Side-chain replacements in an antibody Fv against a DUF6894 domain

The target was a DUF6894 domain-containing protein from Hyphomicrobiales, possibly a single domain of it, with the sequence: MPRYFLHIRDRDGFTEDAEGAEFEGLAQAVAAAIVGARDILAEQIEEGRPLDGDRIEICDEGGALVETVRFADIVEIKPSFRRY

The starting design was an antibody Fv with these heavy-chain and light-chain sequences: VH: EVQLVESGGGLVQPGGSLRLSCAASGFTSTRYYDHWVRQSPGKGLEWVARIDGSDGTTRYADSVKGRFTISADTSKNTAYLQMNSLRAEDTAIYYCSRELIKSPLGRVYWGQGTLVTVSS VL: DIQMTQSPILLSASVGDRVTITCRASQDIYRRLAWYQQRTNGSPRLLIYSADRLRSGVPSRFSGSRSGTDFTLTISSLQPEDIADYYCQQSRSDVYTFGAGTKVEIK

Folding the sequences together gives this model.
């Protein structure tokens, strides 16, 4: 099974996935990246931290960037009436 | 390949001091916590301390506050645990662990441990 | 500190059995719960992160679940190589805590 590396980048830094993981294909790696991004977003919300250009960069074994999962693209915020 | 190697364990008398080192290699990530976790003979795991590799912020378990100091030299990719006023109950295998912050797939790595024995 | 109450302390089962280990957190820790395996003379090995996410390279017979502050590690079919101590760990607070551990053995 092919191996992909799910790195994370934002404006403040970079977290390398040196180990990688085996997936059936790129689609499965993207699905895993979406799950990972949601987990990180939940943690950031708990800590009160904003979105700041966060993304997961999926690389293949050769180091080529084959897909990007942007945190902003995963979150859907629908306008609503708010009360204070 | 990433690796953590602890060193500095040994035999020390009560009231003595010891400094443990955790040398990290193969890591390029800029955001991580380094942890010390200990395990007394025949007992469970006990978290001891952590340091943020980017800003140096530290946290300690109550059992070691005031006696232990975690520090890091990021230019050497090495974390340290300074242990003072050692007691018999500090006898344990001490593991270092690196937790990548903001990491998909739960990236946590462990060393092999170094034994600290506090005995007369 | 957040206390993690782990049970049972000792679990004896046969090869092929389904085994379940539980941890209860003393307060809400959301999904900030990991499960570790430790074999004799070994370092801790991460099995499950974020309550129910399987670490890459861990056999699929391991699974995690969460219901509120109750967390469960399940081994669907116990294998001889699964003889080890198991620990839960919370990372919700700045002061991490482990459960007391569960020794799994073959009867």

The site on the target comprised an acidic loop running from Asp10 to Phe23, a helical face bearing Asp39, Glu43 and Glu46, and a hydrophobic patch around Leu6, Ile8, Ile40 and Ile56. The heavy chain covered the loop and the patch, while the light chain lay mainly against the helix. Numbering is sequential along each chain, and residues given without a chain belong to the target. All structures and changes in binding were computed, and none was checked by experiment. Each variant was compared with the working design, the best obtained up to that point.

Heavy-chain K102I with light-chain R32Y left the antibody a weaker predicted binder. Heavy-chain Lys102, in CDR-H3, had formed salt bridges with Asp10 and Asp54, whereas isoleucine kept only the packing against Ile8 and Ile40. In CDR-L1, tyrosine still touched Glu43 but lacked the arginine's salt bridges to Glu43, Glu46 and Glu47. Removing positive charge from an acidic interface was a plausible cause, although the two replacements could not be separated.

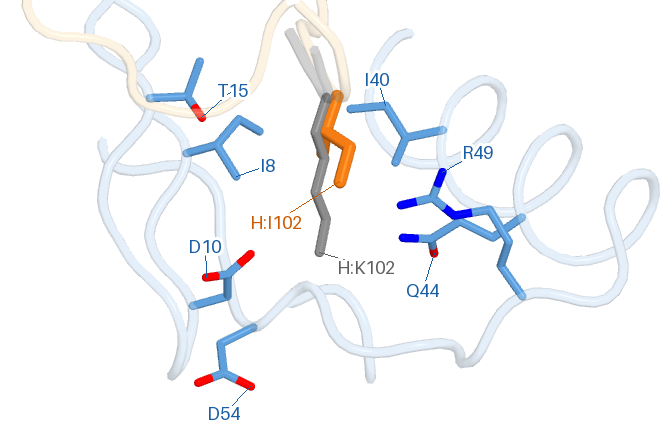
Heavy-chain K102I near target Ile8, Asp10, Ile40 and Asp54, with the old side chain in gray, the new one in orange and target residues in blue. Here and below, any dashes link polar atoms that lie close in one sampled model; a bond that most other predictions lack is treated as absent in the text.

With heavy-chain T28S, the target was predicted to be held about as tightly as before. Serine preserved the hydrogen bond from this CDR-H1 position to Glu16 and added another through its backbone. The threonine methyl group appeared dispensable, but with no clear gain the working design stood.

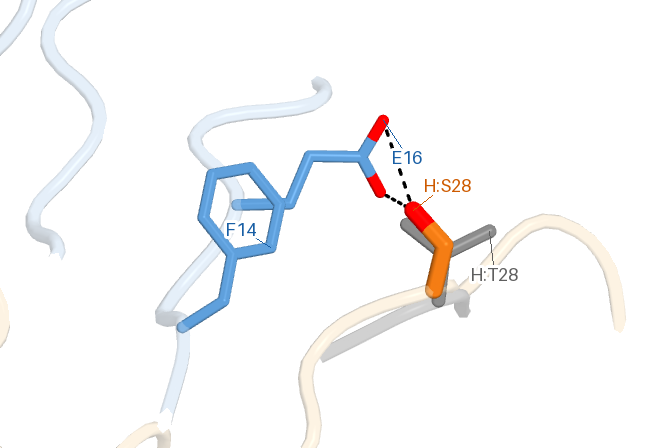
Heavy-chain T28S beside target Phe14 and Glu16.

Heavy-chain L100Y with L105D was computed to be strongly unfavorable for binding. These CDR-H3 leucines had rested on Thr15 and Leu6, respectively. The variant could not be placed reliably on the target, so its contacts were unknown. An aspartate would suit neither the hydrophobic patch nor the surrounding negative charge, but the bulkier tyrosine may also have contributed.

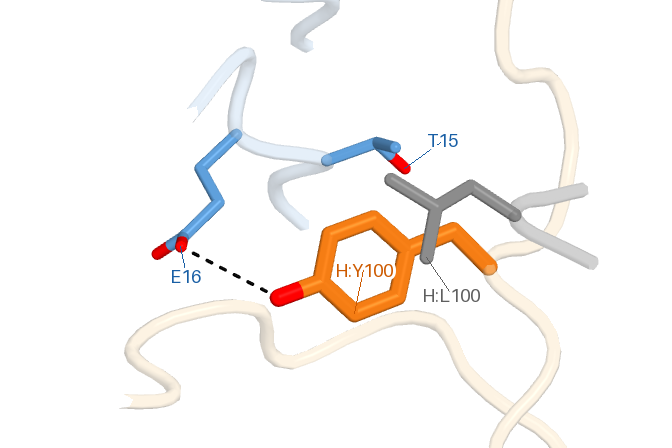
Heavy-chain L100Y with target Thr15 and Glu16.

Heavy-chain R107N with light-chain S56G gave an equally good binder in the prediction and was not retained. The CDR-H3 arginine had paired with Asp17 and Glu19, while asparagine offered only a hydrogen bond to Asp17. Glycine removed a glancing contact between CDR-L2 and the target loop. Evidently, even prominent salt bridges could be lost at little modelled cost.

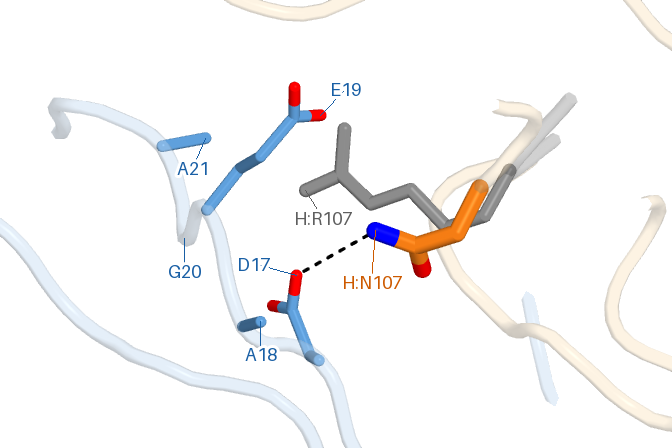
Heavy-chain R107N near target Asp17, Glu19 and Gly20.

When heavy-chain S103T and L105F were introduced together, the expected hold on the target was essentially unchanged. Threonine, like serine, only grazed the surface. Phenylalanine reached beyond Leu6 to Ala21 and Phe23, but neighboring CDR-H3 residues lost contacts with Thr15 and Ile40, perhaps cancelling the benefit. Neither replacement was kept.

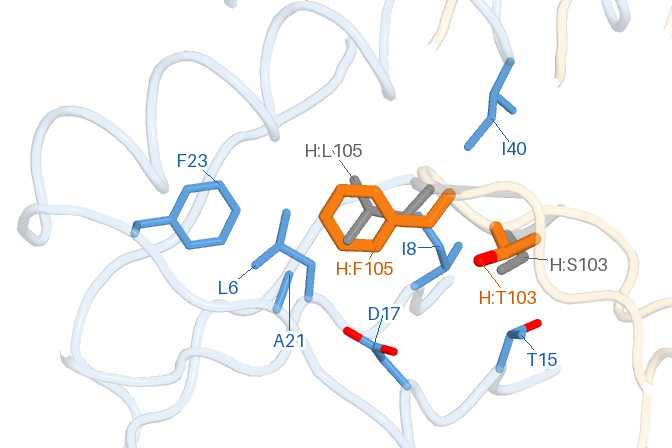
Heavy-chain L105F and S103T among target Leu6, Ile8, Ala21, Phe23 and Ile40.

Heavy-chain T30S with K102R was favorable for predicted binding, and this variant became the working design. Arginine retained the lysine's salt bridges to Asp10 and Asp54 and its hydrogen bond to Gln44, and it now lay against Arg49 rather than Ile40. Its broad guanidinium group may have fitted this polar pocket better, despite the nearby like charge. Serine, however, gave up the threonine's hydrogen bonds to the Phe14 backbone, so the contacts did not clearly explain the gain or assign it to either replacement.

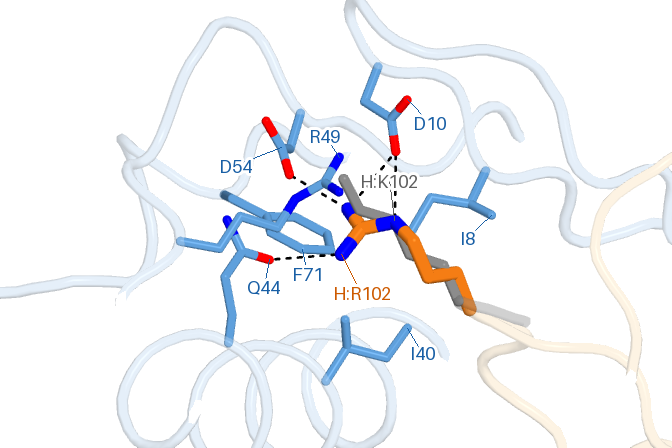
Heavy-chain K102R among target Asp10, Gln44, Arg49 and Asp54.

Light-chain S56I left the antibody neither better nor worse as a modelled binder. Isoleucine extended the serine's contact with Ala21 to Phe23, while heavy-chain Pro104 drew away from Gly36. Extra hydrophobic surface here seemed to offer little, and serine remained.

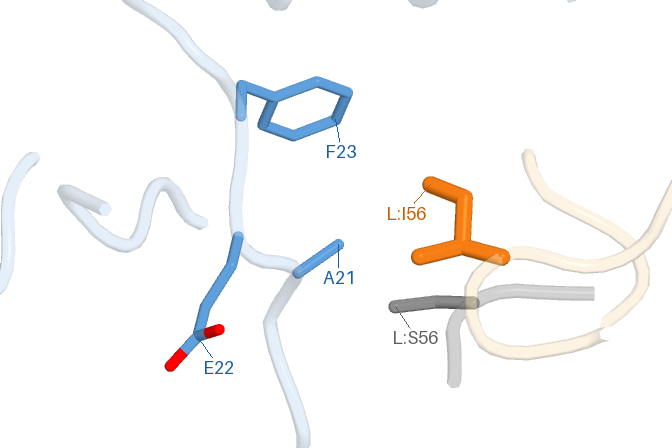
Light-chain S56I beside target Ala21, Glu22 and Phe23.

With heavy-chain L100I and I101Y, the target was expected to be bound about equally tightly, and the pair was set aside. Both new side chains only brushed Thr15, and the backbone hydrogen bond from heavy-chain position 101 to that residue disappeared. This stretch of CDR-H3 appeared to contribute little through its side chains.

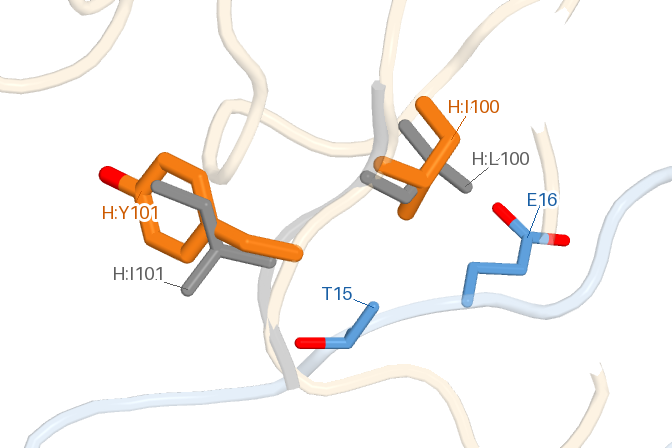
Heavy-chain L100I and I101Y near target Thr15 and Glu16.

Heavy-chain R102S was computed to be neutral for binding. Serine made only faint contact with the target and lost the salt bridges to Asp10 and Asp54. Meanwhile, heavy-chain Arg31 gained a salt bridge to Asp52 and light-chain Arg32 recovered one to Glu47, which may have compensated. The arginine stayed in the working design, although its charge was apparently not essential.

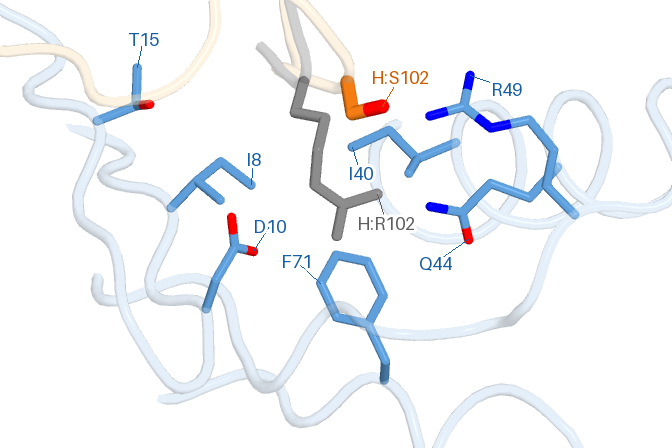
Heavy-chain R102S near target Ile8, Asp10, Ile40 and Gln44.

Heavy-chain S29N made the antibody a stronger predicted binder and was carried forward. Serine had simply rested against Thr15. Asparagine hydrogen-bonded to the Phe14 backbone, and its own backbone paired with that of Glu16. An amide is well suited to exposed peptide groups, and it probably secured CDR-H1 along the target loop. Light-chain Ser50 also gained a hydrogen bond to Asp39.

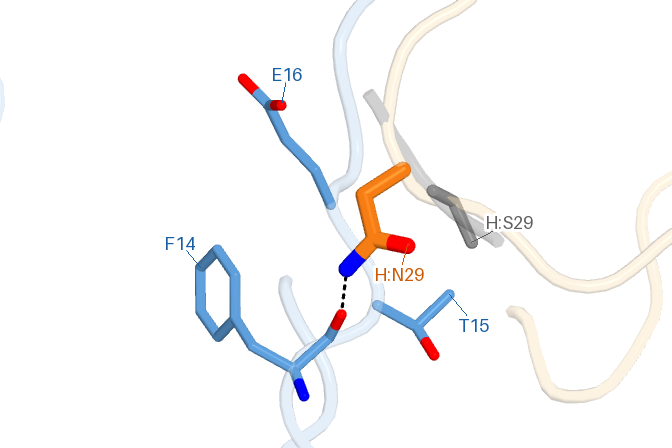
Heavy-chain S29N alongside target Phe14, Thr15 and Glu16.

Combining heavy-chain T28H with light-chain S56K left the modelled grip on the target much the same. Histidine lost the threonine's hydrogen bond to Glu16 and its packing on Glu16 and Ala18. Lysine lay on Ala21 and bonded to the Glu22 backbone, without forming a salt bridge. These effects may have balanced, and the working design was unchanged.

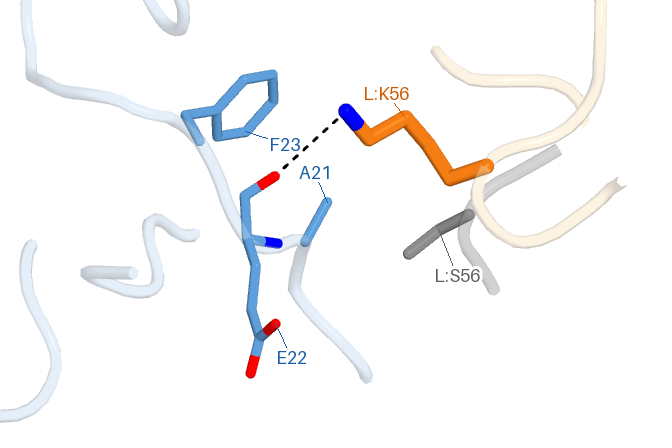
Light-chain S56K beside target Ala21, Glu22 and Phe23.

Heavy-chain T28N was likewise neutral for predicted binding and was not adopted. Asparagine kept only a marginal contact with Glu16, and heavy-chain Asn29 lost its bond to Phe14. Since no compensating replacement was present, the threonine's contacts were probably worth little.

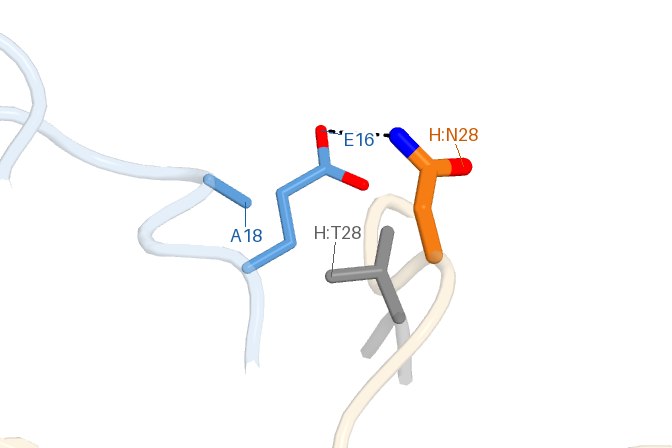
Heavy-chain T28N near target Glu16 and Ala18.

Heavy-chain P104L with light-chain R92K yielded a binder of similar computed strength, and neither was retained. Leucine filled more of the hydrophobic patch, adding Ile8 and Ile40 to the proline's contacts with Leu6, Gly36 and Ile56. In CDR-L3, lysine failed to maintain the arginine's salt bridge to Glu46. Fuller packing may have been offset by that loss.

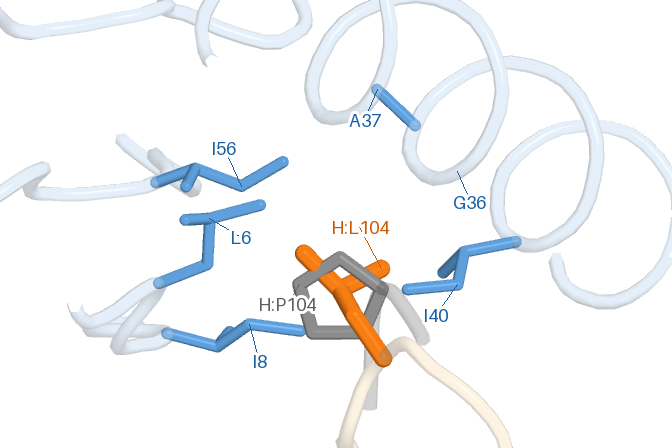
Heavy-chain P104L among target Leu6, Ile8, Gly36, Ile40 and Ile56.

With heavy-chain R102I and light-chain R32N, the target was predicted to be held far more weakly. The salt bridges to Asp10, Asp54, Glu43 and Glu46 from these positions vanished, and the antibody shifted, bringing the isoleucine to Val35 and the asparagine to Thr15 and Glu16. Because serine had been tolerated at heavy-chain position 102, loss of that charge alone was an unlikely explanation. The cause could have been the loss of light-chain Arg32, a hydrophobic residue in the polar pocket, or both.

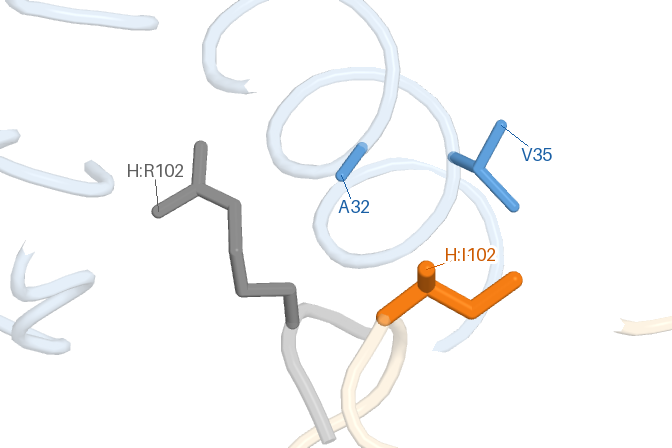
Heavy-chain R102I with target Ala32 and Val35, the working design being overlaid on the variant.

Light-chain Y30R with R31K was favorable for modelled binding and was adopted. The CDR-L1 tyrosine had only skimmed Glu46, whereas arginine packed against it and formed a salt bridge. Light-chain position 31 made no lasting contact with either side chain, and light-chain Arg53 gained a hydrogen bond to the Ala32 backbone. The new charge pair was the likelier source of the gain, although Y30R was not tested alone.

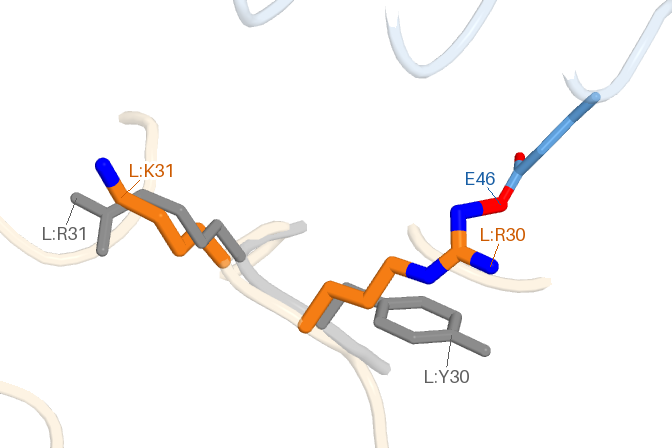
Light-chain Y30R and R31K with target Glu46.

This variant was the best overall, with a confidently modelled interface and much stronger predicted binding than the starting design. It carried heavy-chain S29N, T30S and K102R and light-chain Y30R and R31K, giving the sequences: VH: EVQLVESGGGLVQPGGSLRLSCAASGFTNSRYYDHWVRQSPGKGLEWVARIDGSDGTTRYADSVKGRFTISADTSKNTAYLQMNSLRAEDTAIYYCSRELIRSPLGRVYWGQGTLVTVSS VL: DIQMTQSPILLSASVGDRVTITCRASQDIRKRLAWYQQRTNGSPRLLIYSADRLRSGVPSRFSGSRSGTDFTLTISSLQPEDIADYYCQQSRSDVYTFGAGTKVEIK

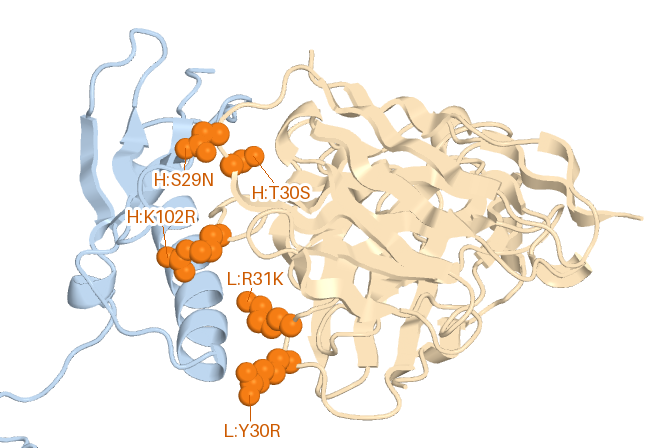
The final complex, with the target in pale blue, the antibody in pale orange and side chains that differ from the start as orange spheres.

Taken together, the predictions favored a binder that met the acidic helix with arginines, at light-chain positions 30, 32 and 92 around Glu43 and Glu46 and at light-chain position 53 opposite Asp39. They favored asparagine at heavy-chain position 29, against the backbone of the target loop. The hydrophobic patch accepted proline or leucine at heavy-chain position 104 and leucine or phenylalanine at heavy-chain position 105, with no evident reward for extra bulk. Heavy-chain Arg102 suited Asp10 and Asp54, although it, like heavy-chain Arg107, could give way to a small polar residue, and heavy-chain position 28 and light-chain position 56 were permissive. The changes to avoid, each seen only as a pair, were isoleucine at heavy-chain position 102 with loss of light-chain Arg32, and aspartate at heavy-chain position 105 with tyrosine at heavy-chain position 100.